# Fitting a helical minibinder to PYRAB09690

How does a small protein cover a greasy surface with charges along its edge? It has to fit nonpolar side chains together while leaving polar groups with water or a partner. That was the problem posed by a site on PYRAB09690, an uncharacterized HTH-type transcriptional regulator from Pyrococcus abyssi. All structures and binding outcomes here were computed, not measured.

The target: MTNASLDDLDRAILKLLKKDARLTIAEISNQLKKPESTVHFRIKKLQERGIIEKYTIIVGEPIKPRKLALVVLEIDMPIIEDFLERYIEYVTKTLSGFSEVLFVAKSGKEKIVALVGGESEESLLKFIEDNIESIPTLRNVMVFPISEIKKGDEIAGFLAEV

The starting binder: SEEDEELTHEEVMRAMREFYEIYKKILSADEEDLEYYRRRFRRFYRENRRFFRRFFSPSDLEELRRLINQ

Predicted starting complex, target first:
Amino acid sequence: MTNASLDDLDRAILKLLKKDARLTIAEISNQLKKPESTVHFRIKKLQERGIIEKYTIIVGEPIKPRKLALVVLEIDMPIIEDFLERYIEYVTKTLSGFSEVLFVAKSGKEKIVALVGGESEESLLKFIEDNIESIPTLRNVMVFPISEIKKGDEIAGFLAEV
Amino acid sequence: SEEDEELTHEEVMRAMREFYEIYKKILSADEEDLEYYRRRFRRFYRENRRFFRRFFSPSDLEELRRLINQ
């Protein structure tokens, strides 16, 4: 039970660390009204279980791009399914090589979804035109410039390459 | 590696674009143009064997031949 599930204390610790991972054991102990040894042990167990996978940072500007676009590619290759899969793998690997491309995922058998960053809408759209829309065999390319992020505004600073 | 694919990205994109163009022409060609595009495909295959090795297995190639019309 304890190793397979999270109790209320585990969740409280995670909530605090999600807000500020630099909190000390003492600070967490004081806020939760739990002994330091208990907090320390719980954090250790959360790490051993992989619930706390790693600590990292969210970067800001100028590393973080100022503009984002969501791009959906549909590959128009109505032939052997294994060939399509190999070509999709090639395209996703190619896209993954661009630092401007923050996220690449396959969707279904014929679609690729990417999140692309740039410093202006103009430079972002030019990058997409030059490097993504130029990919052969596209049935469709849908580009959705993002005007405002309503939730998860830290995503670009989390994904940006240094 | 022994059969490592050494095609550049530009070579792959060019080959993929030409492959798709010829393939679509074969699927849509009138009877009078069909043999022209089949010959063009055979030439393209011979000139681009590395591209086909990278993206097609022997069974894939047999399926492709059947779809194109052998």

The binder had 70 residues, so every higher number below belongs to the target. Each step mutated the working design, meaning the best one so far.

## Step 1: H9Y, M13L, Y23V and D60Y

The binder's His9 hydrogen-bonded to the target's Tyr90, Met13 touched Tyr87, Tyr90 and Pro136, Tyr23 met Ile79, and Asp60 formed a salt bridge with Arg86. With all four replaced, predicted engagement waned sharply. No reliable bound structure emerged, so lost polar pairings were only a possible cause. The mutations were dropped.

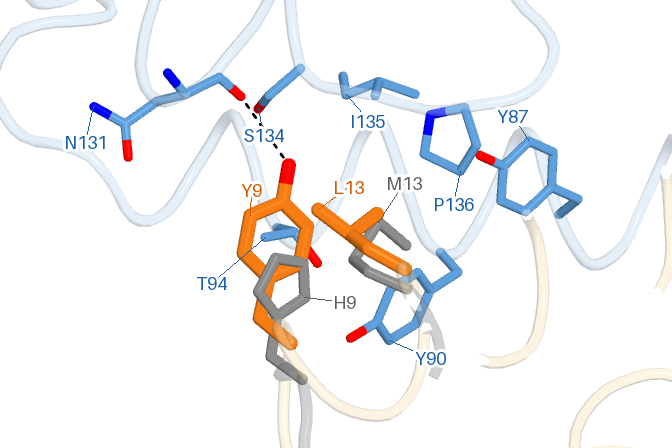
H9Y and M13L near Tyr87, Tyr90 and Pro136, with old side chains gray, new ones orange and target residues blue. These views use one predicted model apiece and draw its polar contacts as dashes; the text goes by what most predictions agree on, which may be fewer bonds.

## Step 2: V12M, R17I, F56L and D60L

Val12 rested on the target's Tyr90, Arg17 hydrogen-bonded to the Ser134 backbone, Phe56 touched Phe83, and Asp60 paired with Arg86. Mutating them probably impaired binding severely, according to the prediction. The binder could not be placed with confidence, leaving no contacts to single out a culprit, and the starting design stayed.

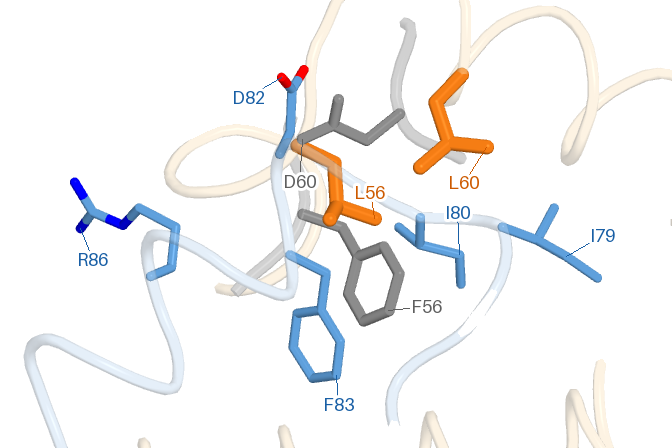
F56L and D60L beside the target's Ile80, Phe83 and Arg86.

## Step 3: M13T and E63M

Met13 spanned the target's Tyr87, Tyr90 and Pro136, while Glu63 lay against Ile80. The variant was predicted to bind better and became the working design.

Thr13 kept only Pro136, and Met63 still met Ile80. Tyr23 and Phe56 also reached Ile80, and Ser57 hydrogen-bonded to Asp82, although the Asp60 salt bridge disappeared. More nonpolar surroundings plausibly suited Ile80, but neither mutation was tested alone.

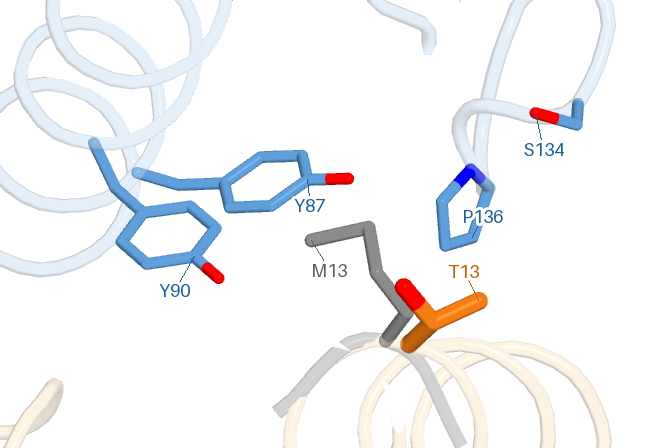
M13T beside the target's Tyr87, Tyr90 and Pro136.

## Step 4: S59R and M63I

Ser59 grazed the target's Asp82, and Met63 leaned on Ile80. Basically, this pair pushed predicted binding downward, and it was discarded. Arg59 hardly reached Asp82, Ile63 found no lasting contact, and Phe56 let go of Ile80. In this setting, the shorter, branched isoleucine may have left that patch less well covered.

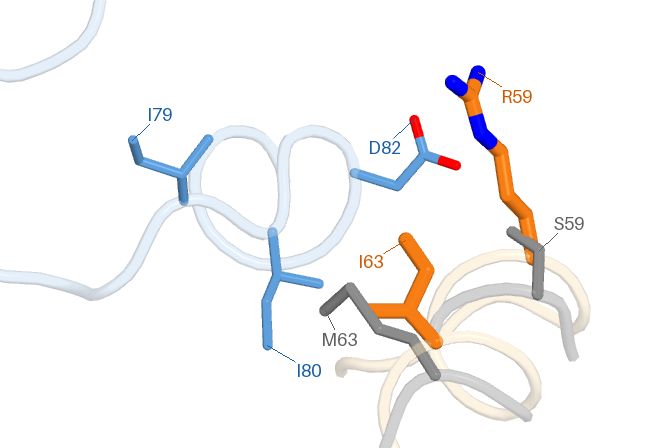
S59R and M63I near the target's Ile79, Ile80 and Asp82.

## Step 5: I26L, F56L, M63I and I68V

Phe56 touched the target's Ile80 and Phe83, and Met63 touched Ile80, while Ile26 and Ile68 had no consistent target partner. The variant's modelled engagement faded, so it was set aside. Leu56 kept Phe83 and made a backbone hydrogen bond to Arg86, but neither it nor Ile63 held Ile80. That loss perhaps outweighed new packing on Ile79.

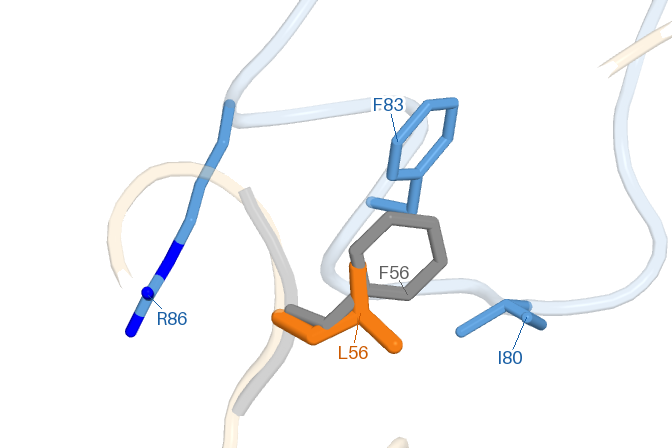
F56L among the target's Ile80, Phe83 and Arg86.

## Step 6: M16T and S59R

Met16 sat among the target's Phe83, Tyr87, Pro136 and Thr137, and Ser59 skimmed Asp82. As I read the prediction, this pair was roughly a non-event for binding, and the working design stood. Thr16 retained Tyr87 and Pro136, while Arg59 stayed peripheral. Position 16 apparently did not need methionine's full reach.

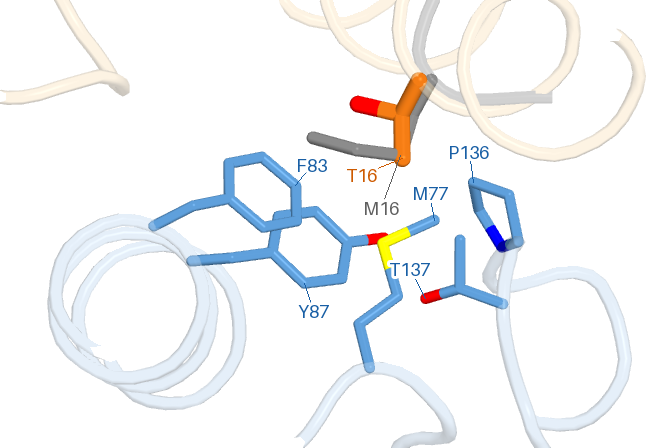
M16T near the target's Phe83, Tyr87, Pro136 and Thr137.

## Step 7: F55W and F56L

Phe55 nestled against the target's Phe83, Arg86, Tyr87 and Tyr90, with Phe56 next door on Ile80 and Phe83. Computed engagement waned steeply, and neither mutation was kept. No dependable complex was available to inspect, though enlarging one ring while removing its neighbor could have upset the fit around Phe83.

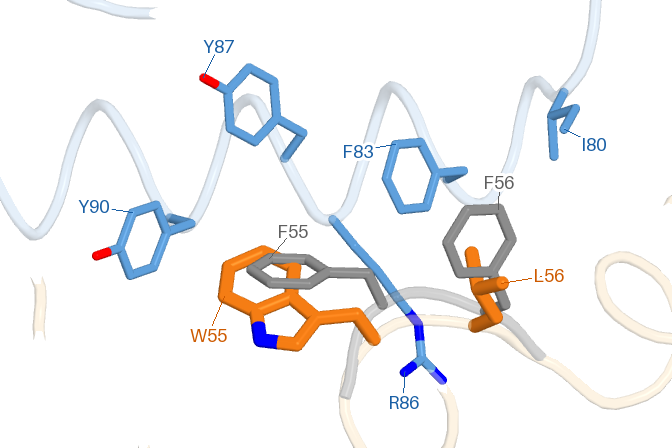
F55W and F56L facing the target's Ile80, Phe83, Arg86, Tyr87 and Tyr90.

## Step 8: Y23L and F56L

Tyr23 now covered the target's Pro78 and Ile80, and Phe56 bridged Ile80 and Phe83. Two leucines here were predicted to impair binding greatly and were rejected. Leu23 shifted to Ile79, Leu56 kept Phe83 but lost Ile80, and the Ser57 hydrogen bond to Asp82 vanished. Removing both rings may have loosened this whole edge.

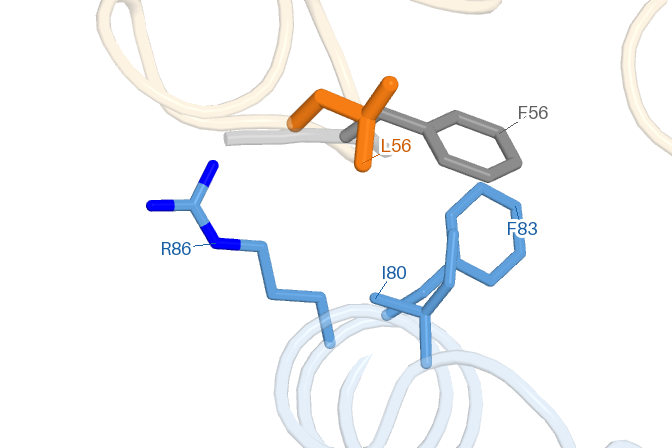
F56L alongside the target's Ile80, Phe83 and Arg86.

## Step 9: T13M and R54Q

Thr13 touched only the target's Pro136, while Arg54 brushed Arg86 and Tyr90. The variant bound better in the model, and both mutations were carried forward.

The restored Met13 reached Tyr90 as well as Pro136, His9 regained Thr94, and Gln54 remained marginal. Longer nonpolar reach could have helped, as could removing a positive charge near Arg86. This step could not separate the two.

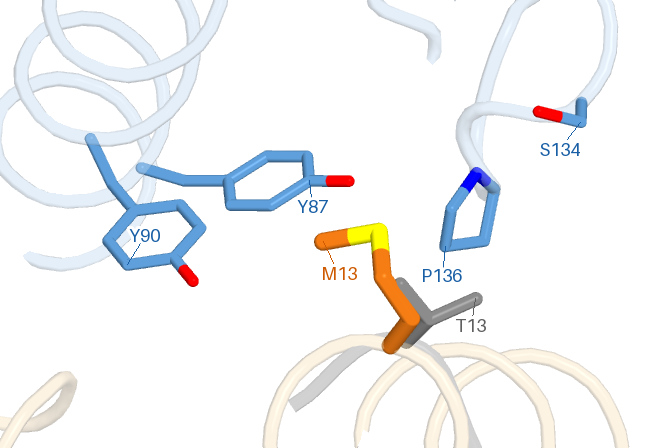
T13M near the target's Tyr87, Tyr90 and Pro136.

## Step 10: M16T, Y23L, F55W and M63I

Met16 contacted the target's Phe83, Tyr87 and Pro136, and Tyr23 covered Pro78 and Ile80. Phe55 met Phe83, Arg86, Tyr87 and Tyr90, while Met63 only grazed Ile79 and Ile80. Basically, the combination pushed predicted binding upward, making it the working design.

Thr16 and Trp55 kept their predecessors' partners, Leu23 and Leu27 sat on Pro78, and Ile63 engaged Ile79 and Ile80. Phe19 and Tyr20 gained Met77, though Tyr20 lost its bond to the Asp76 backbone. Each mutation had earlier appeared in a neutral or losing set, so context seemed to matter. Perhaps the small threonine made room for tryptophan against the same target rings.

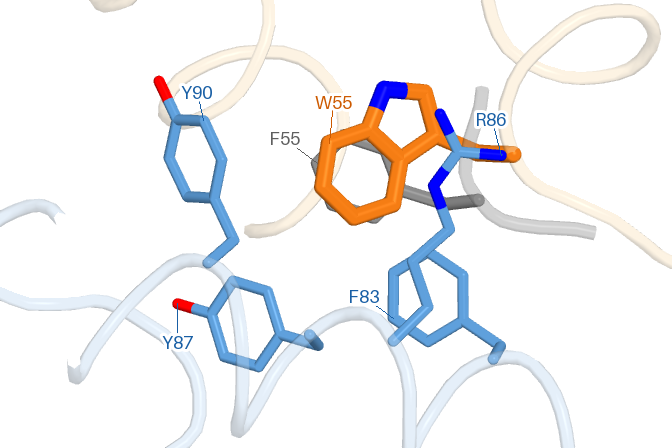
F55W against the target's Phe83, Arg86, Tyr87 and Tyr90.

## Step 11: F52W and F56L

Phe52 had no regular target contact, and Phe56 still bridged Ile80 and Phe83. Predicted engagement remained about steady, and the pair was not adopted. Trp52 found no partner, and Leu56 held only Phe83. New packing of Met13 on Tyr87 and Phe19 on Phe83 may have compensated, making the ring at 56 dispensable here.

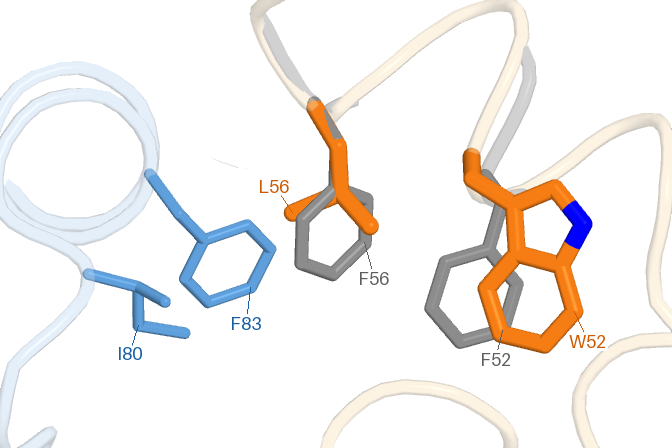
F56L and F52W with the target's Ile80 and Phe83.

## Step 12: F19M, Y20R, S57K and L64V

Phe19 touched the target's Met77, Tyr20 hydrogen-bonded to Asp76, Ser57 bonded to Asp82, and Leu64 met Ile80. The way I see it, replacing them was a large predicted loss, so the working design stayed. No trustworthy binding arrangement appeared. Positive charges near the aspartates may have been poor substitutes for fitted hydrogen bonds and packing.

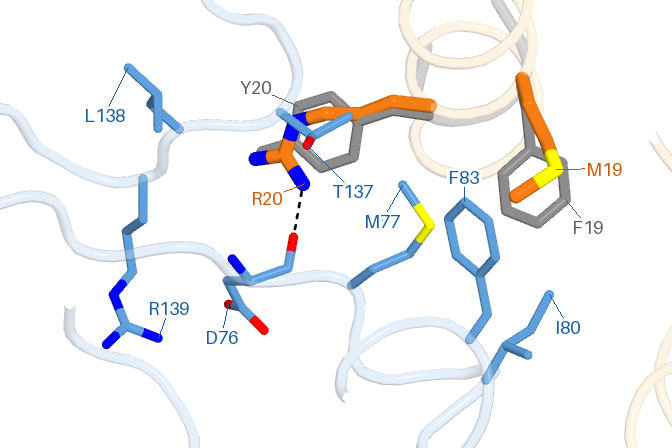
Y20R and F19M near the target's Asp76, Met77 and Thr137.

## Step 13: H9D and S59E

His9 hydrogen-bonded to the target's Tyr90 and lay against it and Thr94, while Ser59 sat at the fringe of Asp82. Modelled engagement waned dramatically, and both mutations were dropped. Asp9 kept the hydrogen bond but lost the packing, Glu59 put negative charge near Asp82, and Leu23 and Leu27 slid from Pro78 to Ile79. Poorer packing and repulsion were both plausible causes.

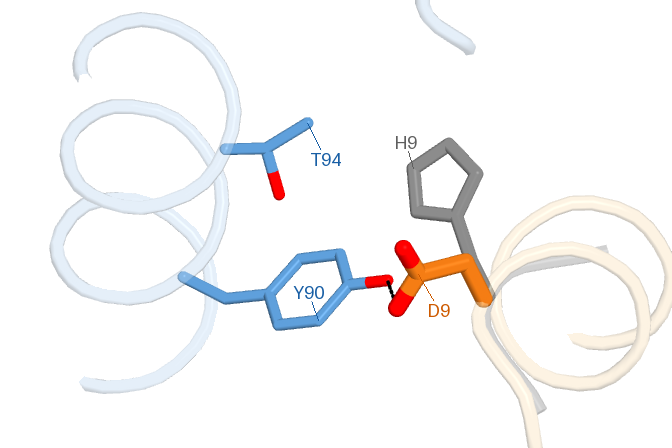
H9D beside the target's Tyr90 and Thr94.

## Step 14: M13Y and T16M

Met13 linked the target's Tyr90 and Pro136, and Thr16 touched Phe83, Tyr87 and Pro136. Enlarging both was computed to impair binding severely, and neither was retained. Those partners all remained, and Tyr13 added Ile135, so the local contacts did not explain the fall. Extra bulk may have shifted the binder, since Leu23 lost Pro78 and Phe51 lost Phe83.

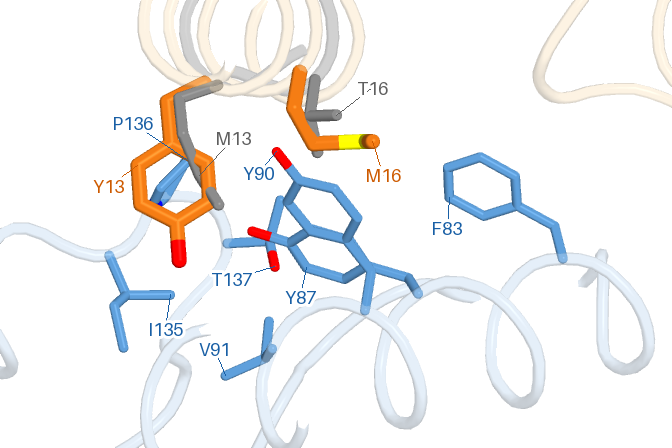
T16M and M13Y among the target's Phe83, Tyr87, Tyr90, Ile135 and Pro136.

## Step 15: T16V, R38Q, Q54R and W55F

Thr16 and Trp55 shared the target's Phe83 and Tyr87, Gln54 made a backbone hydrogen bond to Arg86, and Arg38 had no persistent target contact. The variant was expected to bind far worse and was discarded. Val16 and Phe55 kept the same partners, Arg54 moved to Tyr90, Leu23 lost Pro78, and Ile63 lost Ile79. The smaller ring or the restored charge near Arg86 might have contributed, despite a new salt bridge from Lys24 to Asp76.

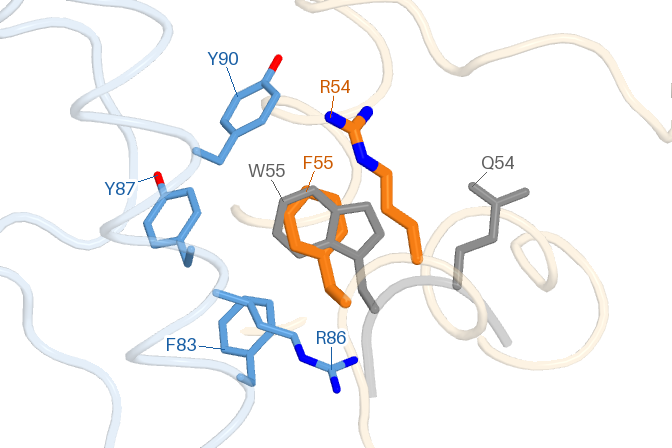
W55F and Q54R beside the target's Phe83, Arg86, Tyr87 and Tyr90.

## Step 16: H9F and S57L

His9 and Ser57 hydrogen-bonded to the target's Tyr90 and Asp82, respectively. Predicted engagement faded drastically, leaving the working design unchanged. The model offered no convincing complex. Neither new side chain could supply the old hydrogen bond, which was a possible reason.

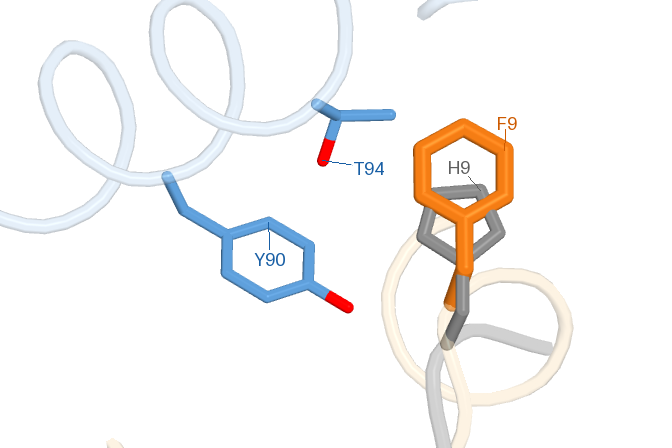
H9F near the target's Tyr90 and Thr94.

## The final design

The best design came from step 10 and was predicted to bind far better than the start, with a confidently modelled interface. It carried M16T, Y23L, R54Q, F55W and E63I, position 13 having returned to methionine.

Its sequence: SEEDEELTHEEVMRATREFYEILKKILSADEEDLEYYRRRFRRFYRENRRFFRQWFSPSDLEILRRLINQ

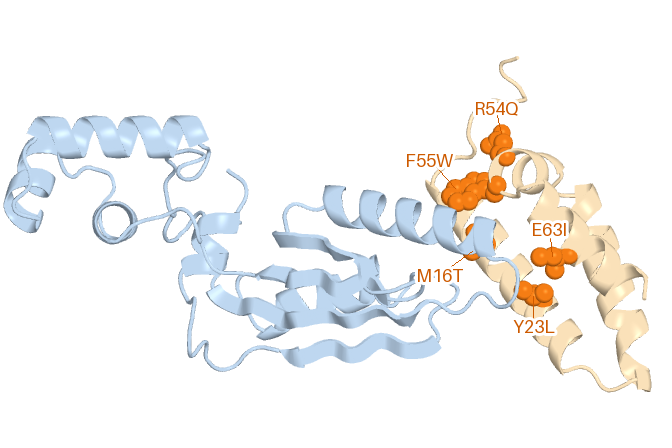
The whole final complex, with the target pale blue, the binder pale orange and side chains that differ from the start as orange spheres.

## What this target wants

The predictions favored nonpolar cover over two neighboring patches. Around the target's Phe83, Tyr87, Tyr90 and Pro136, the best arrangement combined a large aromatic Trp55, a small Thr16 and a flexible Met13, supported by Val12 and Phe51. Along the target's loop from Met77 to Ile80, it used the hydrophobic Phe19, Leu23, Leu27, Phe56, Ile63 and Leu64. Several large predicted losses coincided with position 23 leaving Pro78.

At the rim, the predictions favored side chains that both packed and hydrogen-bonded: the binder's His9 with Tyr90, Tyr20 with Asp76, Ser57 with Asp82, and Arg17 with Pro136 and the Ser134 backbone.

They disfavored combinations that stripped these polar groups, added negative charge at positions 9 and 59, or enlarged 13 and 16 together. Leucine at 56 was at best tolerated. Because no mutation was tried alone, these preferences apply to sets of side chains, whose sizes are best chosen together.